# Reading a Nanobody Interface on a PemK/MazF-Family Toxin

The target is a toxin of the PemK/MazF family from the cyanobacterium *Nostoc*, the toxin half of a type II toxin-antitoxin system; the sequence shown may be one domain of it. The binder is a nanobody, a single antibody domain that makes contact mainly through three loops, CDR1 to CDR3. Residues are numbered sequentially along each chain as shown, not by an antibody scheme.

Target: MLQPDLLECGDVVIVTLPTSTPRGREQQGTRPAVVVGIPWAEVRYPMLMIAPLTTQSGSWVFNNPSLYPRLPASAGGLPLSSIVLLDQTRGLDINRVLTYLGTLTPEQYVPIVDGLTQLFRQ

Starting nanobody: EVQLVESGGGLVQPGGSLRLSCTASGMISIILAIGWYRQAPGNQRELAATILPNGKTIYADSVKGRFTISRDKNTVYLQMNSLKPEDTAVYYCHLIKVGGDWLAGEYWGQGTQVTVSS

Structure prediction before any mutation:
């Protein structure tokens, strides 16, 4: 388990996403994710905001690239290229973070921030 | 599925050394992390050392400078030097591999006991 105060926005981590009943289309299981928010100051519980990744692509990526930013192979320690699923951004207990893989460059992280800003400013 | 076979644990005096090994077998595509966790009685399992896909190593602060993790293909080694009584624990090999669409599998060995006492 990584120390919460050592994580930064733009870090790529392996997380265990909980299962849901009834089951939806949310990503589940153990998989990489981008840390997109770290609650500040005194907090009730040690939580993070994360956005999960997929290797799957399709017309939905081309039709909405700001919601689904692309990351090349090697980004943040990822061995494969990925799509960031900003529409699945969620809170997650820090205890569900298994390991750190690497950190995105500012150039790789800016589109993620821009997409989230667009999502939340509707 | 993946199988992890550990070896190298034992009883050693303070200041001594041990070398753990873990061989991963089965269908292994891409390894996201392979390394060692440890658990002392009454404590939670904690990271000791791990290797990431780019070859980067991560160590717990408590073992930095004393433990060295290395990898040769599907075998990972933990060289443990200058052992202290607080290193006494069951050491578990831990592997995360990629499945389809980033679905990672998490695998654990059965553990090997390391005891440091005079």
């Amino acid at each position: 388990m990584l120390q919460p105060d050592l994580l930064e926005c733009g870090d790529v981590v392996i997380v265990t996403l909980p299962t849901s009943t009834p089951r939806g289309r949310e990503q589940q299981g153990t998989r990489p994710a981008v840390v997109v928010g770290i609650p500040w100051a005194e907090v009730r519980y040690p939580m993070l905001m994360i956005a999960p990744l997929t290797t799957q692509s399709g017309s939905w990526v081309f039709n909405n690239p700001s919601l689904y930013p692309r990351l090349p192979a090697s980004a943040g320690g990822l061995p494969l290229s990925s799509i960031v699923l900003l529409d699945q951004t969620r809170g997650l207990d820090i205890n569900r973070v298994l390991t750190y893989l690497g950190t995105l460059t500012p150039e790789q992280y800016v589109p993620i921030v821009d997409g989230l800003t667009q999502l939340f400013r509707q | 599925e993946v199988q992890l076979v550990e070896s190298g644990g034992g009883l050693v005096q303070p200041g001594g050394s041990l070398r753990l090994s873990c061989t991963a077998s089965g269908m292994i595509s891409i390894i996201l992390a392979i390394g060692w966790y440890r658990q002392a009685p009454g404590n939670q399992r904690e990271l000791a050392a791990t290797i990431l896909p780019n070859g980067k190593t991560i160590y717990a602060d408590s073992v930095k400078g004393r433990f060295t993790i290395s990898r040769d293909k599907n075998t990972v080694y933990l060289q443990m030097n200058s052992l202290k009584p607080e290193d006494t624990a069951v050491y578990y090999c831990h592997l995360i591999k990629v499945g389809g669409d980033w679905l990672a599998g998490e695998y654990w060995g059965q553990g090997t006991q390391v005891t440091v006492s005079s």

The site on the target combines strands, including Thr30 to Pro32 and Leu98 to Leu101, with loops around Thr54 to Gln56 and Gly77 to Ser82. Leucines and prolines make much of it greasy, while threonines, a serine and backbone groups offer hydrogen bonds.

Both the complexes and the verdicts on binding come from computed structure predictions; nothing here was measured. Each mutant is compared with the parent, the best design so far.

## 1. L52I

Leu52, in CDR2, packs on the target's Tyr100 and Leu101. The swap trades it for isoleucine, its isomer.

The modelled interface improves, and the mutant becomes the parent. Ile52 keeps both contacts, while the neighbouring binder residue Pro53 now packs on the target's Gly77 and Leu101. Since the two side chains are equally greasy and alike in size, the gain probably owes more to Pro53 than to residue 52's own contacts.

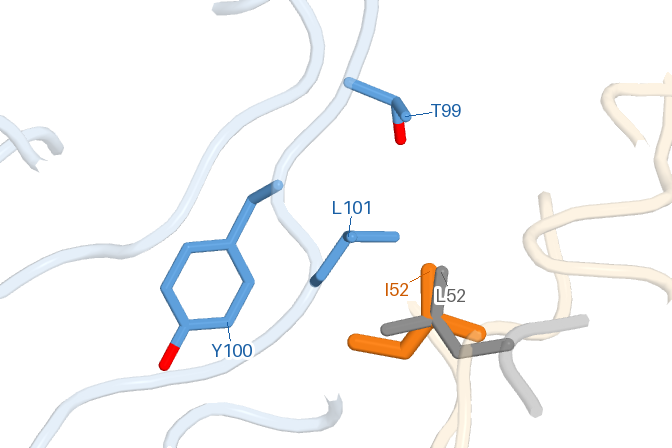
L52I in close-up, with the old side chain gray, the new one orange, and the target's Thr99, Tyr100 and Leu101 blue. Throughout, dashed lines are the polar contacts of just the one model drawn; only those that persist from model to model count as bonds in the text.

## 2. W102Q/A104T

Both swaps fall in CDR3. Trp102 spreads over the target's Pro32, Leu53, Thr54, Thr55, Leu78, Pro79 and Leu80 and hydrogen-bonds to Ser82. Ala104 packs on Thr30 and pairs with it, backbone to backbone.

The mutant is expected to be a much weaker binder, so the parent stays. The model no longer places the complex with confidence, leaving no new contacts to read. Glutamine is smaller and polar, a poor stand-in for a large aromatic on greasy ground, but the pair does not show which swap did the damage.

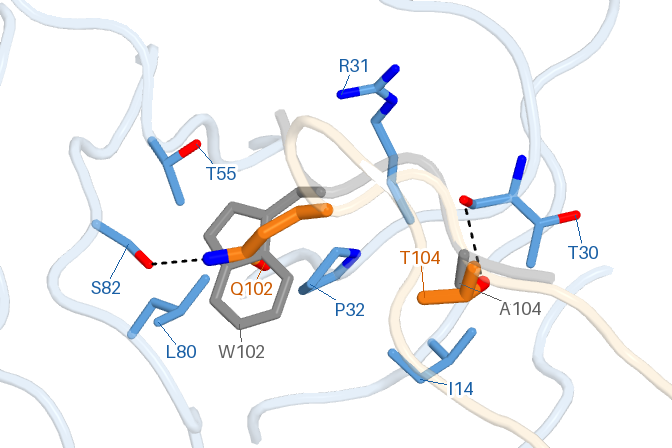
W102Q/A104T in close-up, with the target's Ile14, Thr30, Arg31, Pro32, Thr55, Leu80 and Ser82.

## 3. I30M/A33V

These CDR1 swaps both enlarge or lengthen a side chain. Ile30 packs on the target's Pro79; Ala33 makes only marginal contact with Thr99.

Together they are expected to help, and the mutant becomes the parent. Met30 reaches Leu80 as well as Pro79, and Val33 now packs on Thr99. There are losses too: the binder's Tyr37 gives up a hydrogen bond to the backbone of Leu98, and Ile52 its packing on Leu101. The added greasy contact probably outweighs them, though the two swaps cannot be credited separately.

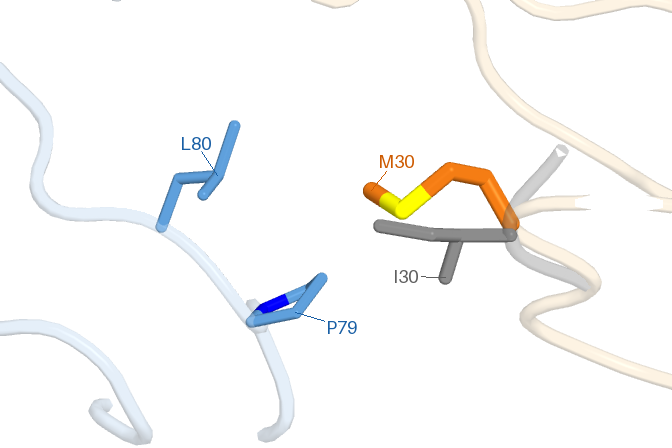
I30M in close-up, with the target's Pro79 and Leu80.

## 4. V98F

Val98 sits in CDR3 without a lasting contact to the target. Phenylalanine puts a much larger, aromatic side chain there.

By the model, this mutant is less likely to bind, and the parent is kept. Yet Phe98 does find partners, packing on the target's Ile14 and Pro32. The contacts therefore do not explain the loss; the extra bulk may carry a cost they do not reveal.

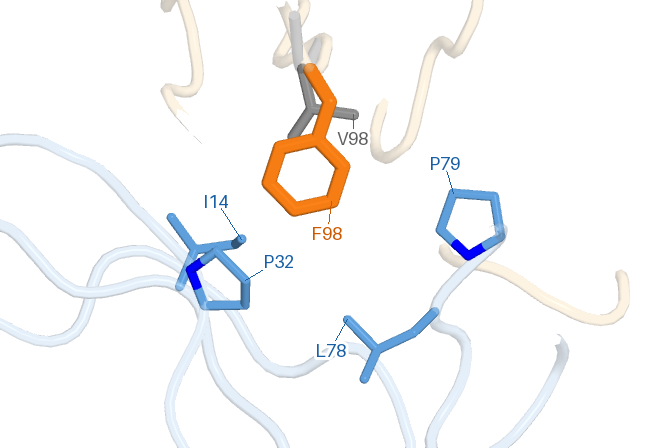
V98F in close-up, with the target's Ile14, Pro32, Leu78 and Pro79.

## 5. L32F/I58M

Leu32 in CDR1 packs on the target's Pro79 and Leu101. Ile58 in CDR2 only grazes Tyr100.

The modelled interface deteriorates badly, and the parent stands. Phe32 loses its steady contacts with the target, whereas Met58 gains packing on Tyr100. Elsewhere Ile52 regains Leu101, but Pro53 lets go of Gly77. Phenylalanine may simply be too large for leucine's place, although the paired swap leaves that unproven.

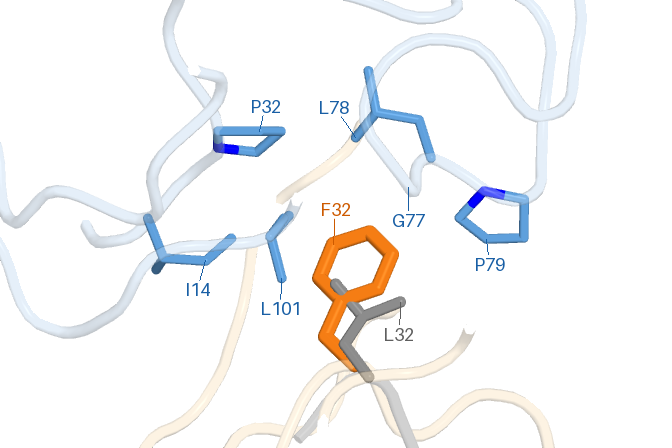
L32F in close-up, with the target's Ile14, Pro32, Gly77, Leu78, Pro79 and Leu101.

## 6. A104P

Here Ala104 is changed alone. It packs on the target's Thr30 and shares a backbone-to-backbone hydrogen bond with it.

The swap is expected to hurt severely, and the parent remains. No reliable placement emerges for the mutant. Proline lacks the backbone N–H that other residues have and is more rigid, so the pairing with Thr30 is probably hard to keep.

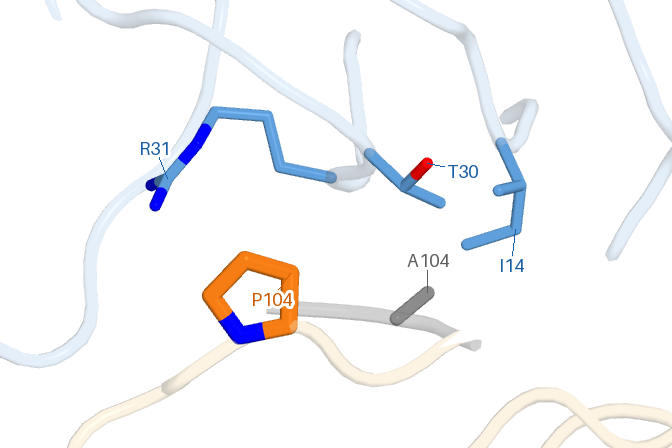
A104P in close-up, with the target's Ile14, Thr30 and Arg31.

## 7. P53N

Pro53, in CDR2, packs on the target's Gly77 and Leu101. Asparagine offers a polar amide instead.

The mutant is expected to be a weaker binder, so the parent holds. Asn53's side chain does hydrogen-bond to the backbone of Gly77, and it packs on Pro79, but contact with Leu101 is gone. Leu32 and Ile52 pick up Ile14 and Leu101 respectively. A likely reading is that one new polar bond does not repay the loss of proline's greasy surface.

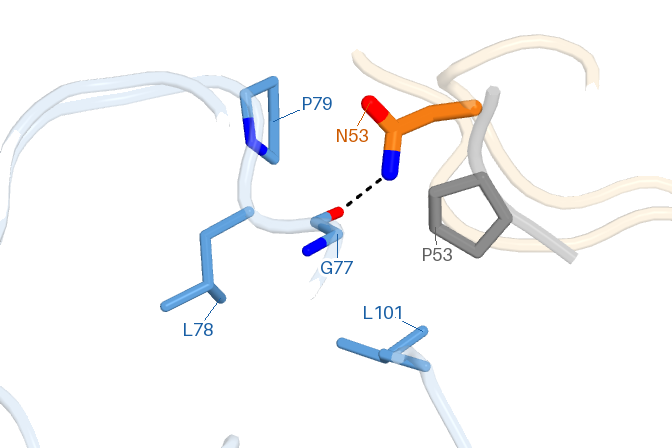
P53N in close-up, with the target's Gly77, Leu78, Pro79 and Leu101.

## 8. V33I/N54Y

Val33 in CDR1 packs on the target's Thr99, and Asn54 in CDR2 lightly brushes Gly77. Both swaps add bulk.

By the model the mutant is less likely to bind, and it is not carried forward. Ile33 still packs on Thr99, and Tyr54 now packs on Ser74 and Gly77. With contacts kept or gained, the list offers no explanation, and the pair does not say which swap matters.

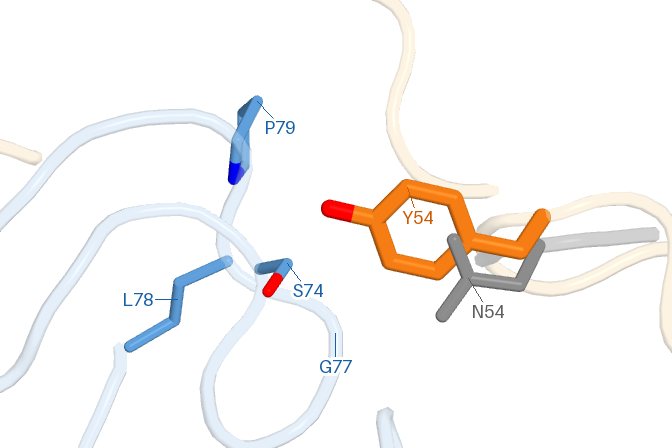
N54Y in close-up, with the target's Ser74, Gly77, Leu78 and Pro79.

## 9. I96N/A104S

In CDR3, Ile96 packs on the target's Ile14, Leu98 and Thr99, while Ala104 packs on and pairs with Thr30. Both replacements are polar.

The modelled interface deteriorates heavily, leaving the parent in place. The prediction is too uncertain to show what the new residues touch. Asparagine's polar amide is a poor match for Ile14 and Leu98, which may contribute, but serine's share cannot be separated out.

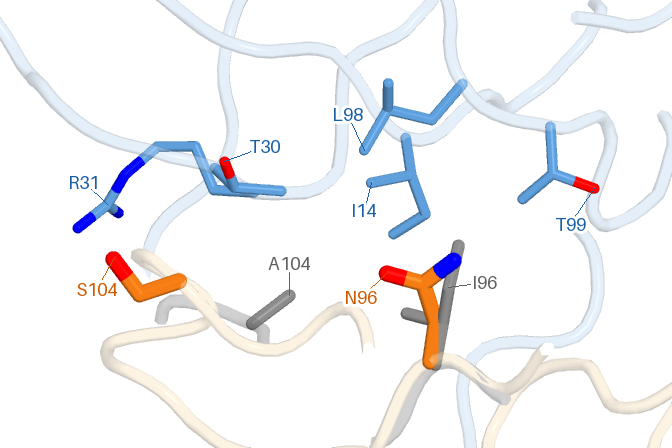
I96N/A104S laid onto the earlier design's pose, with the target's Ile14, Thr30, Arg31, Leu98 and Thr99.

## 10. D101Y

Asp101 is CDR3's polar anchor. Its side chain hydrogen-bonds to the target's Thr54 and Thr55, including Thr55's backbone, and packs on Thr54 and Gln56; its own backbone bonds to Arg31.

Replacing it with tyrosine is expected to hurt, and the parent is retained. Tyr101 keeps the backbone bond to Arg31 and the packing on Gln56, but every side-chain hydrogen bond to the threonines disappears. Losing that small, charged partner is the likely cause.

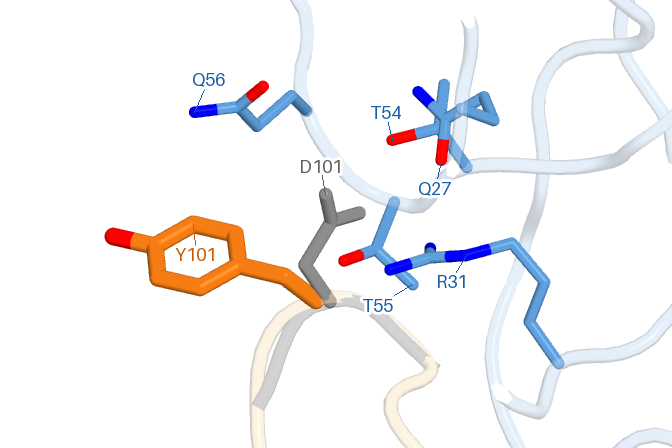
D101Y in close-up, with the target's Gln27, Arg31, Thr54, Thr55 and Gln56.

## 11. I58Y/I96V

Ile58 in CDR2 barely meets the target's Tyr100. Ile96 in CDR3 packs on Ile14, Leu98 and Thr99. One swap enlarges its side chain; the other trims it.

This mutant is expected to be a far weaker binder, and the parent stays. Tyr58 gains packing on Leu2, Leu6 and Tyr100, but Val96 retains only a faint touch on Ile14. In CDR2, Ile52 trades Tyr100 for Leu101, and Pro53 loses both Gly77 and Leu101. The shorter valine may reach too little, though the CDR2 changes could matter as much.

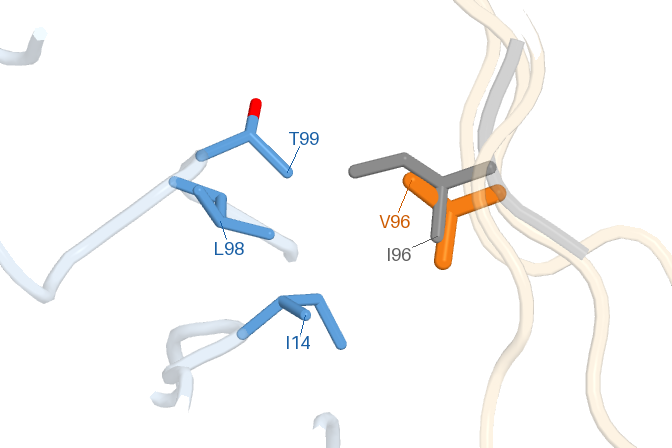
I96V in close-up, with the target's Ile14, Leu98 and Thr99.

## 12. I34M/E106V

Ile34 in CDR1 has no steady contact with the target. Glu106, at the end of CDR3, packs on Leu98.

The modelled interface improves, and this mutant becomes the parent. Met34 still touches nothing steadily, Val106 only skims Thr30 and Leu98, and Ile96 loses its packing on Leu98. Contacts thus do not account for the gain. Removing a negative charge beside a greasy leucine may help, but the swaps were not tested apart.

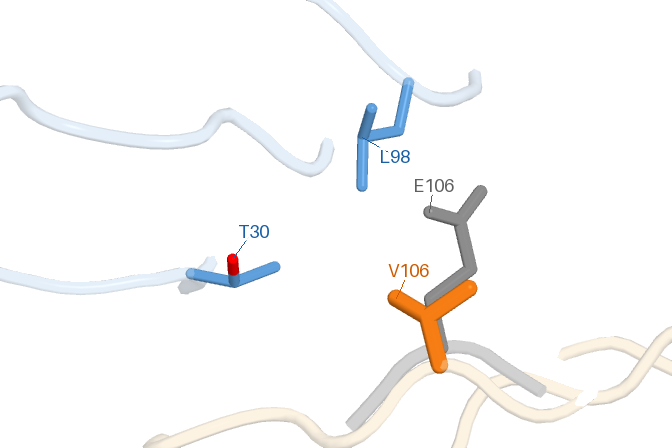
E106V in close-up, with the target's Thr30 and Leu98.

## 13. V98F/L103G

Both residues lie in CDR3. Val98 has no steady partner on the target, and Leu103 lightly touches Gln28, Gly29, Thr30 and Arg31.

The pair is expected to hurt badly, so the parent is kept. Phe98 packs on Pro32 and Pro79, while Gly103 is left with slight contact to Thr30 and Arg31. Asp101 also loses its packing on Thr54. Glycine removes a whole side chain and makes the loop more flexible, a possible factor alongside the bulk at 98.

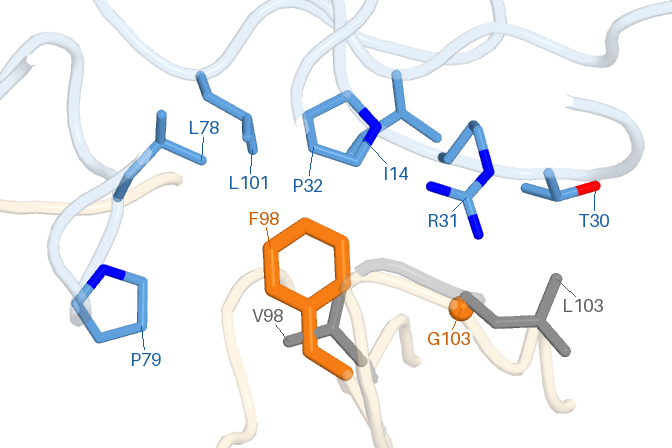
V98F/L103G in close-up, with the target's Ile14, Thr30, Arg31, Pro32, Leu78, Pro79 and Leu101.

## 14. V98F/W102G

This mutant combines phenylalanine at the contact-free position 98 with glycine at 102, where tryptophan covers the target from Pro32 to Leu80 and hydrogen-bonds to Ser82.

It is much less likely to bind, by the model, and the parent remains. The whole pose shifts. Phe98 packs on Ile14, Pro32, Pro79 and Leu101, but Gly102 keeps only a backbone hydrogen bond to Thr55. In CDR1, Met30 loses Pro79 and Leu80, which Ile31 takes over. One phenylalanine probably cannot replace the broad aromatic surface removed at 102.

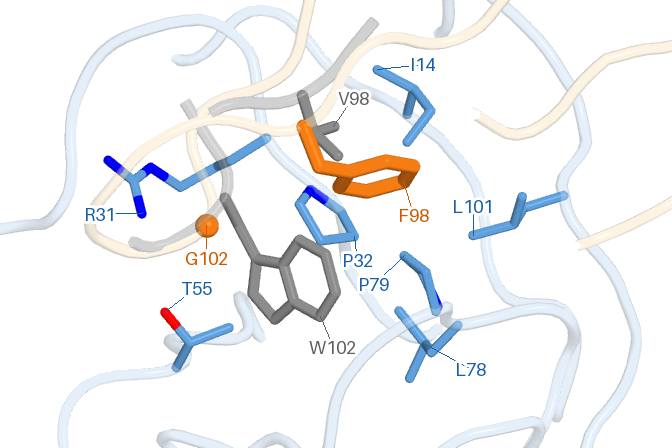
V98F/W102G in close-up, with the target's Ile14, Arg31, Pro32, Thr55, Leu78, Pro79 and Leu101.

## 15. I96T/W102F

Ile96 now packs only on the target's Thr99. Trp102 still has its wide greasy contact and its hydrogen bond to Ser82. The swaps bring in a smaller polar residue and a smaller aromatic one.

The prediction hardly moves, and the parent is kept. Thr96 adds a hydrogen bond to Thr99, and Phe102 touches everything tryptophan did, though without the bond to Ser82. Asp101 loses its hydrogen bond to Thr54. Phenylalanine's retained aromatic surface probably explains much of the tolerance, although one swap could be masking the other.

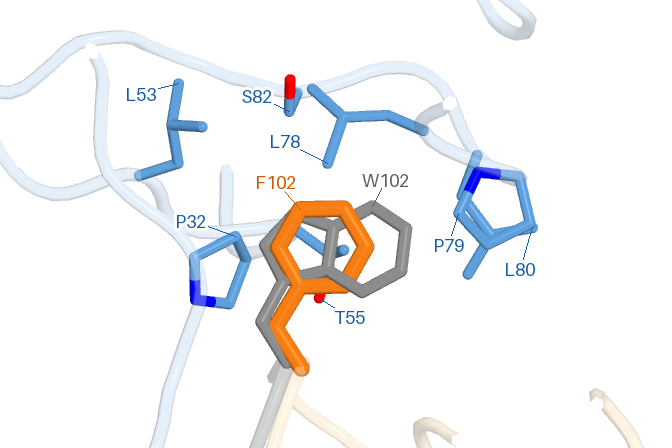
W102F in close-up, with the target's Pro32, Leu53, Thr55, Leu78, Pro79, Leu80 and Ser82.

## 16. V33L/D101Y

Val33 in CDR1 lightly touches the target's Thr99 and Leu101. Asp101 holds Thr54 and Thr55 through its side chain and Arg31 through its backbone.

The modelled interface deteriorates sharply; the parent stands. Leu33 packs on Thr99, and Leu32 gains Ile14, but Tyr101 keeps only the backbone bond to Arg31 and packing on Gln56. The lost threonine bonds are again a likely cause, with leucine's part unresolved.

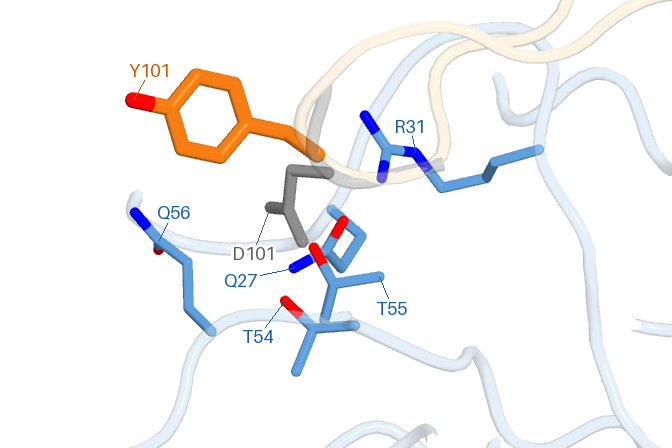
D101Y in close-up, with the target's Gln27, Arg31, Thr54, Thr55 and Gln56.

## 17. G105A

Gly105, late in CDR3, has no steady contact with the target. Alanine adds a single methyl group.

The predicted binding is essentially unchanged, and the parent is retained. Ala105 also touches nothing steadily, so so small an addition away from the target plausibly matters little.

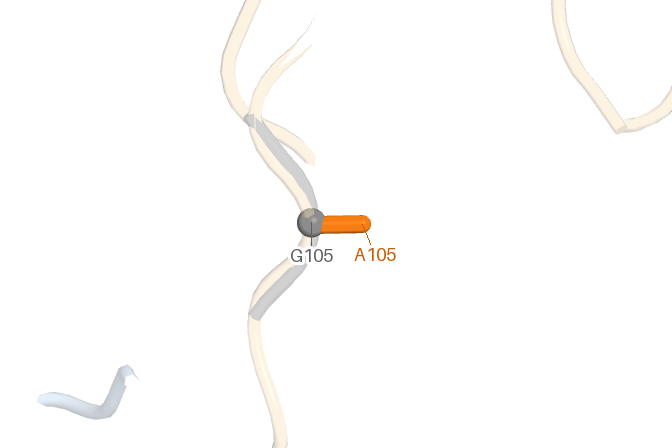
G105A in close-up, with no target residue near enough to be drawn.

## 18. I52M/D101H

Ile52 in CDR2 packs on the target's Tyr100 and Leu101. Asp101 carries the hydrogen bonds to Thr54, Thr55 and Arg31.

The mutant is expected to be a far weaker binder, and the parent stays. Met52 keeps Tyr100 but loses Leu101. His101 preserves the backbone bond to Arg31 and forms a hydrogen bond to Gln56, but none to the threonines. Histidine lacks aspartate's negative charge and compact shape, which may be why, though methionine could share the blame.

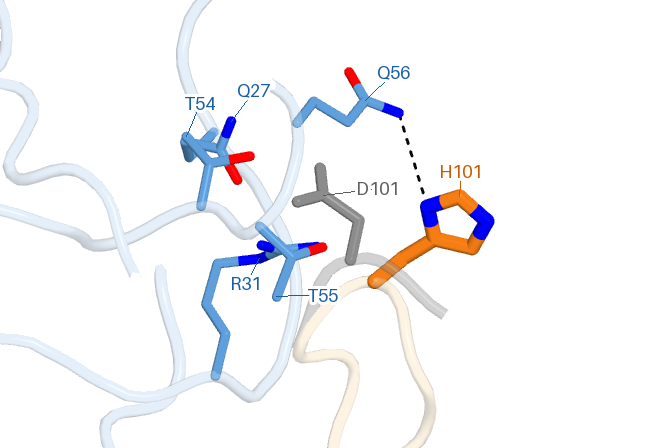
D101H in close-up, with the target's Gln27, Arg31, Thr54, Thr55 and Gln56.

## 19. L32Y/D101Y

Leu32 in CDR1 packs on the target's Pro79 and Leu101, and Asp101 bonds to Thr54, Thr55 and Arg31. Both become tyrosine.

The pair is expected to hurt greatly, and the parent is unchanged. The model gives no dependable placement, so the new contacts are unknown. Tyrosine brings bulk and a polar hydroxyl to leucine's greasy spot and removes aspartate's charge; either could contribute.

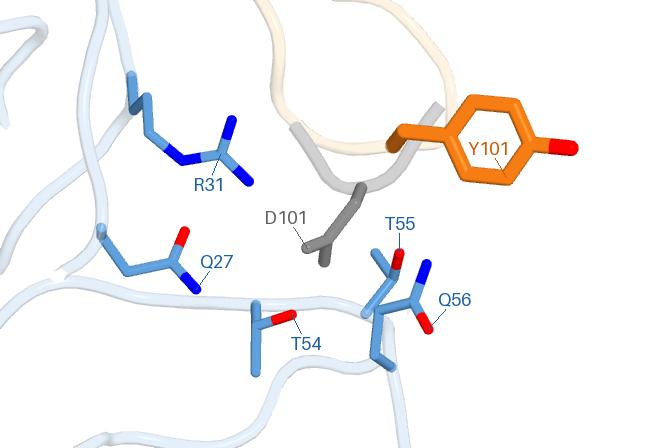
D101Y in close-up, with the target's Gln27, Arg31, Thr54, Thr55 and Gln56.

## The best design

The best design is the mutant from trial 12. It carries five swaps from the start, I30M, A33V, I34M, L52I and E106V, and is predicted to bind far better than the starting nanobody, through a confidently modelled interface.

Final nanobody: EVQLVESGGGLVQPGGSLRLSCTASGMISMILVMGWYRQAPGNQRELAATIIPNGKTIYADSVKGRFTISRDKNTVYLQMNSLKPEDTAVYYCHLIKVGGDWLAGVYWGQGTQVTVSS

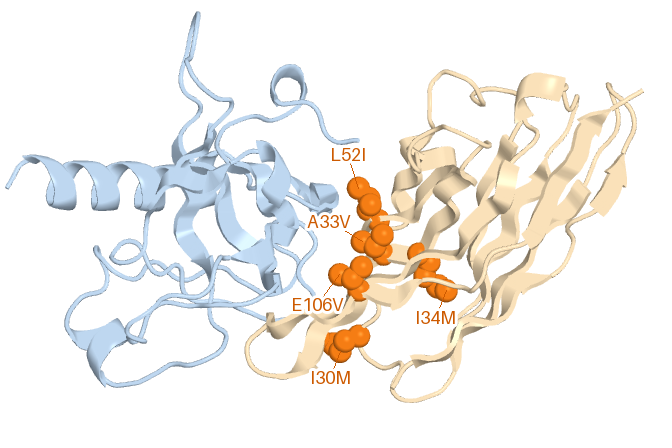
The whole final complex, with the target pale blue, the binder pale orange, and the side chains that differ from the start as orange spheres.

## What this target wants from a binder

The predictions favor a CDR3 with two different anchors. Position 101 wants a small, negatively charged aspartate to bond with the target's Thr54 and Thr55: tyrosine alone weakens the prediction, and every pair containing tyrosine or histidine there does much worse. Position 102 wants a broad aromatic for the greasy ground between Pro32 and Leu80. Phenylalanine is tolerated alongside I96T, while glutamine and glycine appear only in pairs that fail badly.

At 104, alanine is the safe choice beside Thr30. Proline alone is strongly disfavored; serine and threonine fare badly too, but only in company.

CDR1 and CDR2 supply compact greasy contact. Leucine at 32 suits Pro79 and Leu101, and both larger aromatics tried there belong to failing pairs. Isoleucine at 52 is favored over leucine, and proline at 53 over asparagine. Methionine at 30 and valine at 33 improve the model together, so their separate worth is unknown, as it is for methionine at 34 and valine at 106.

Above all, the predictions warn against counting contacts. Phenylalanine at 98 gains packing in every mutant that carries it, yet is disfavored even alone. What to avoid is bulk added for its own sake, and any swap that gives up the bonds of Asp101 or the aromatic cover at 102.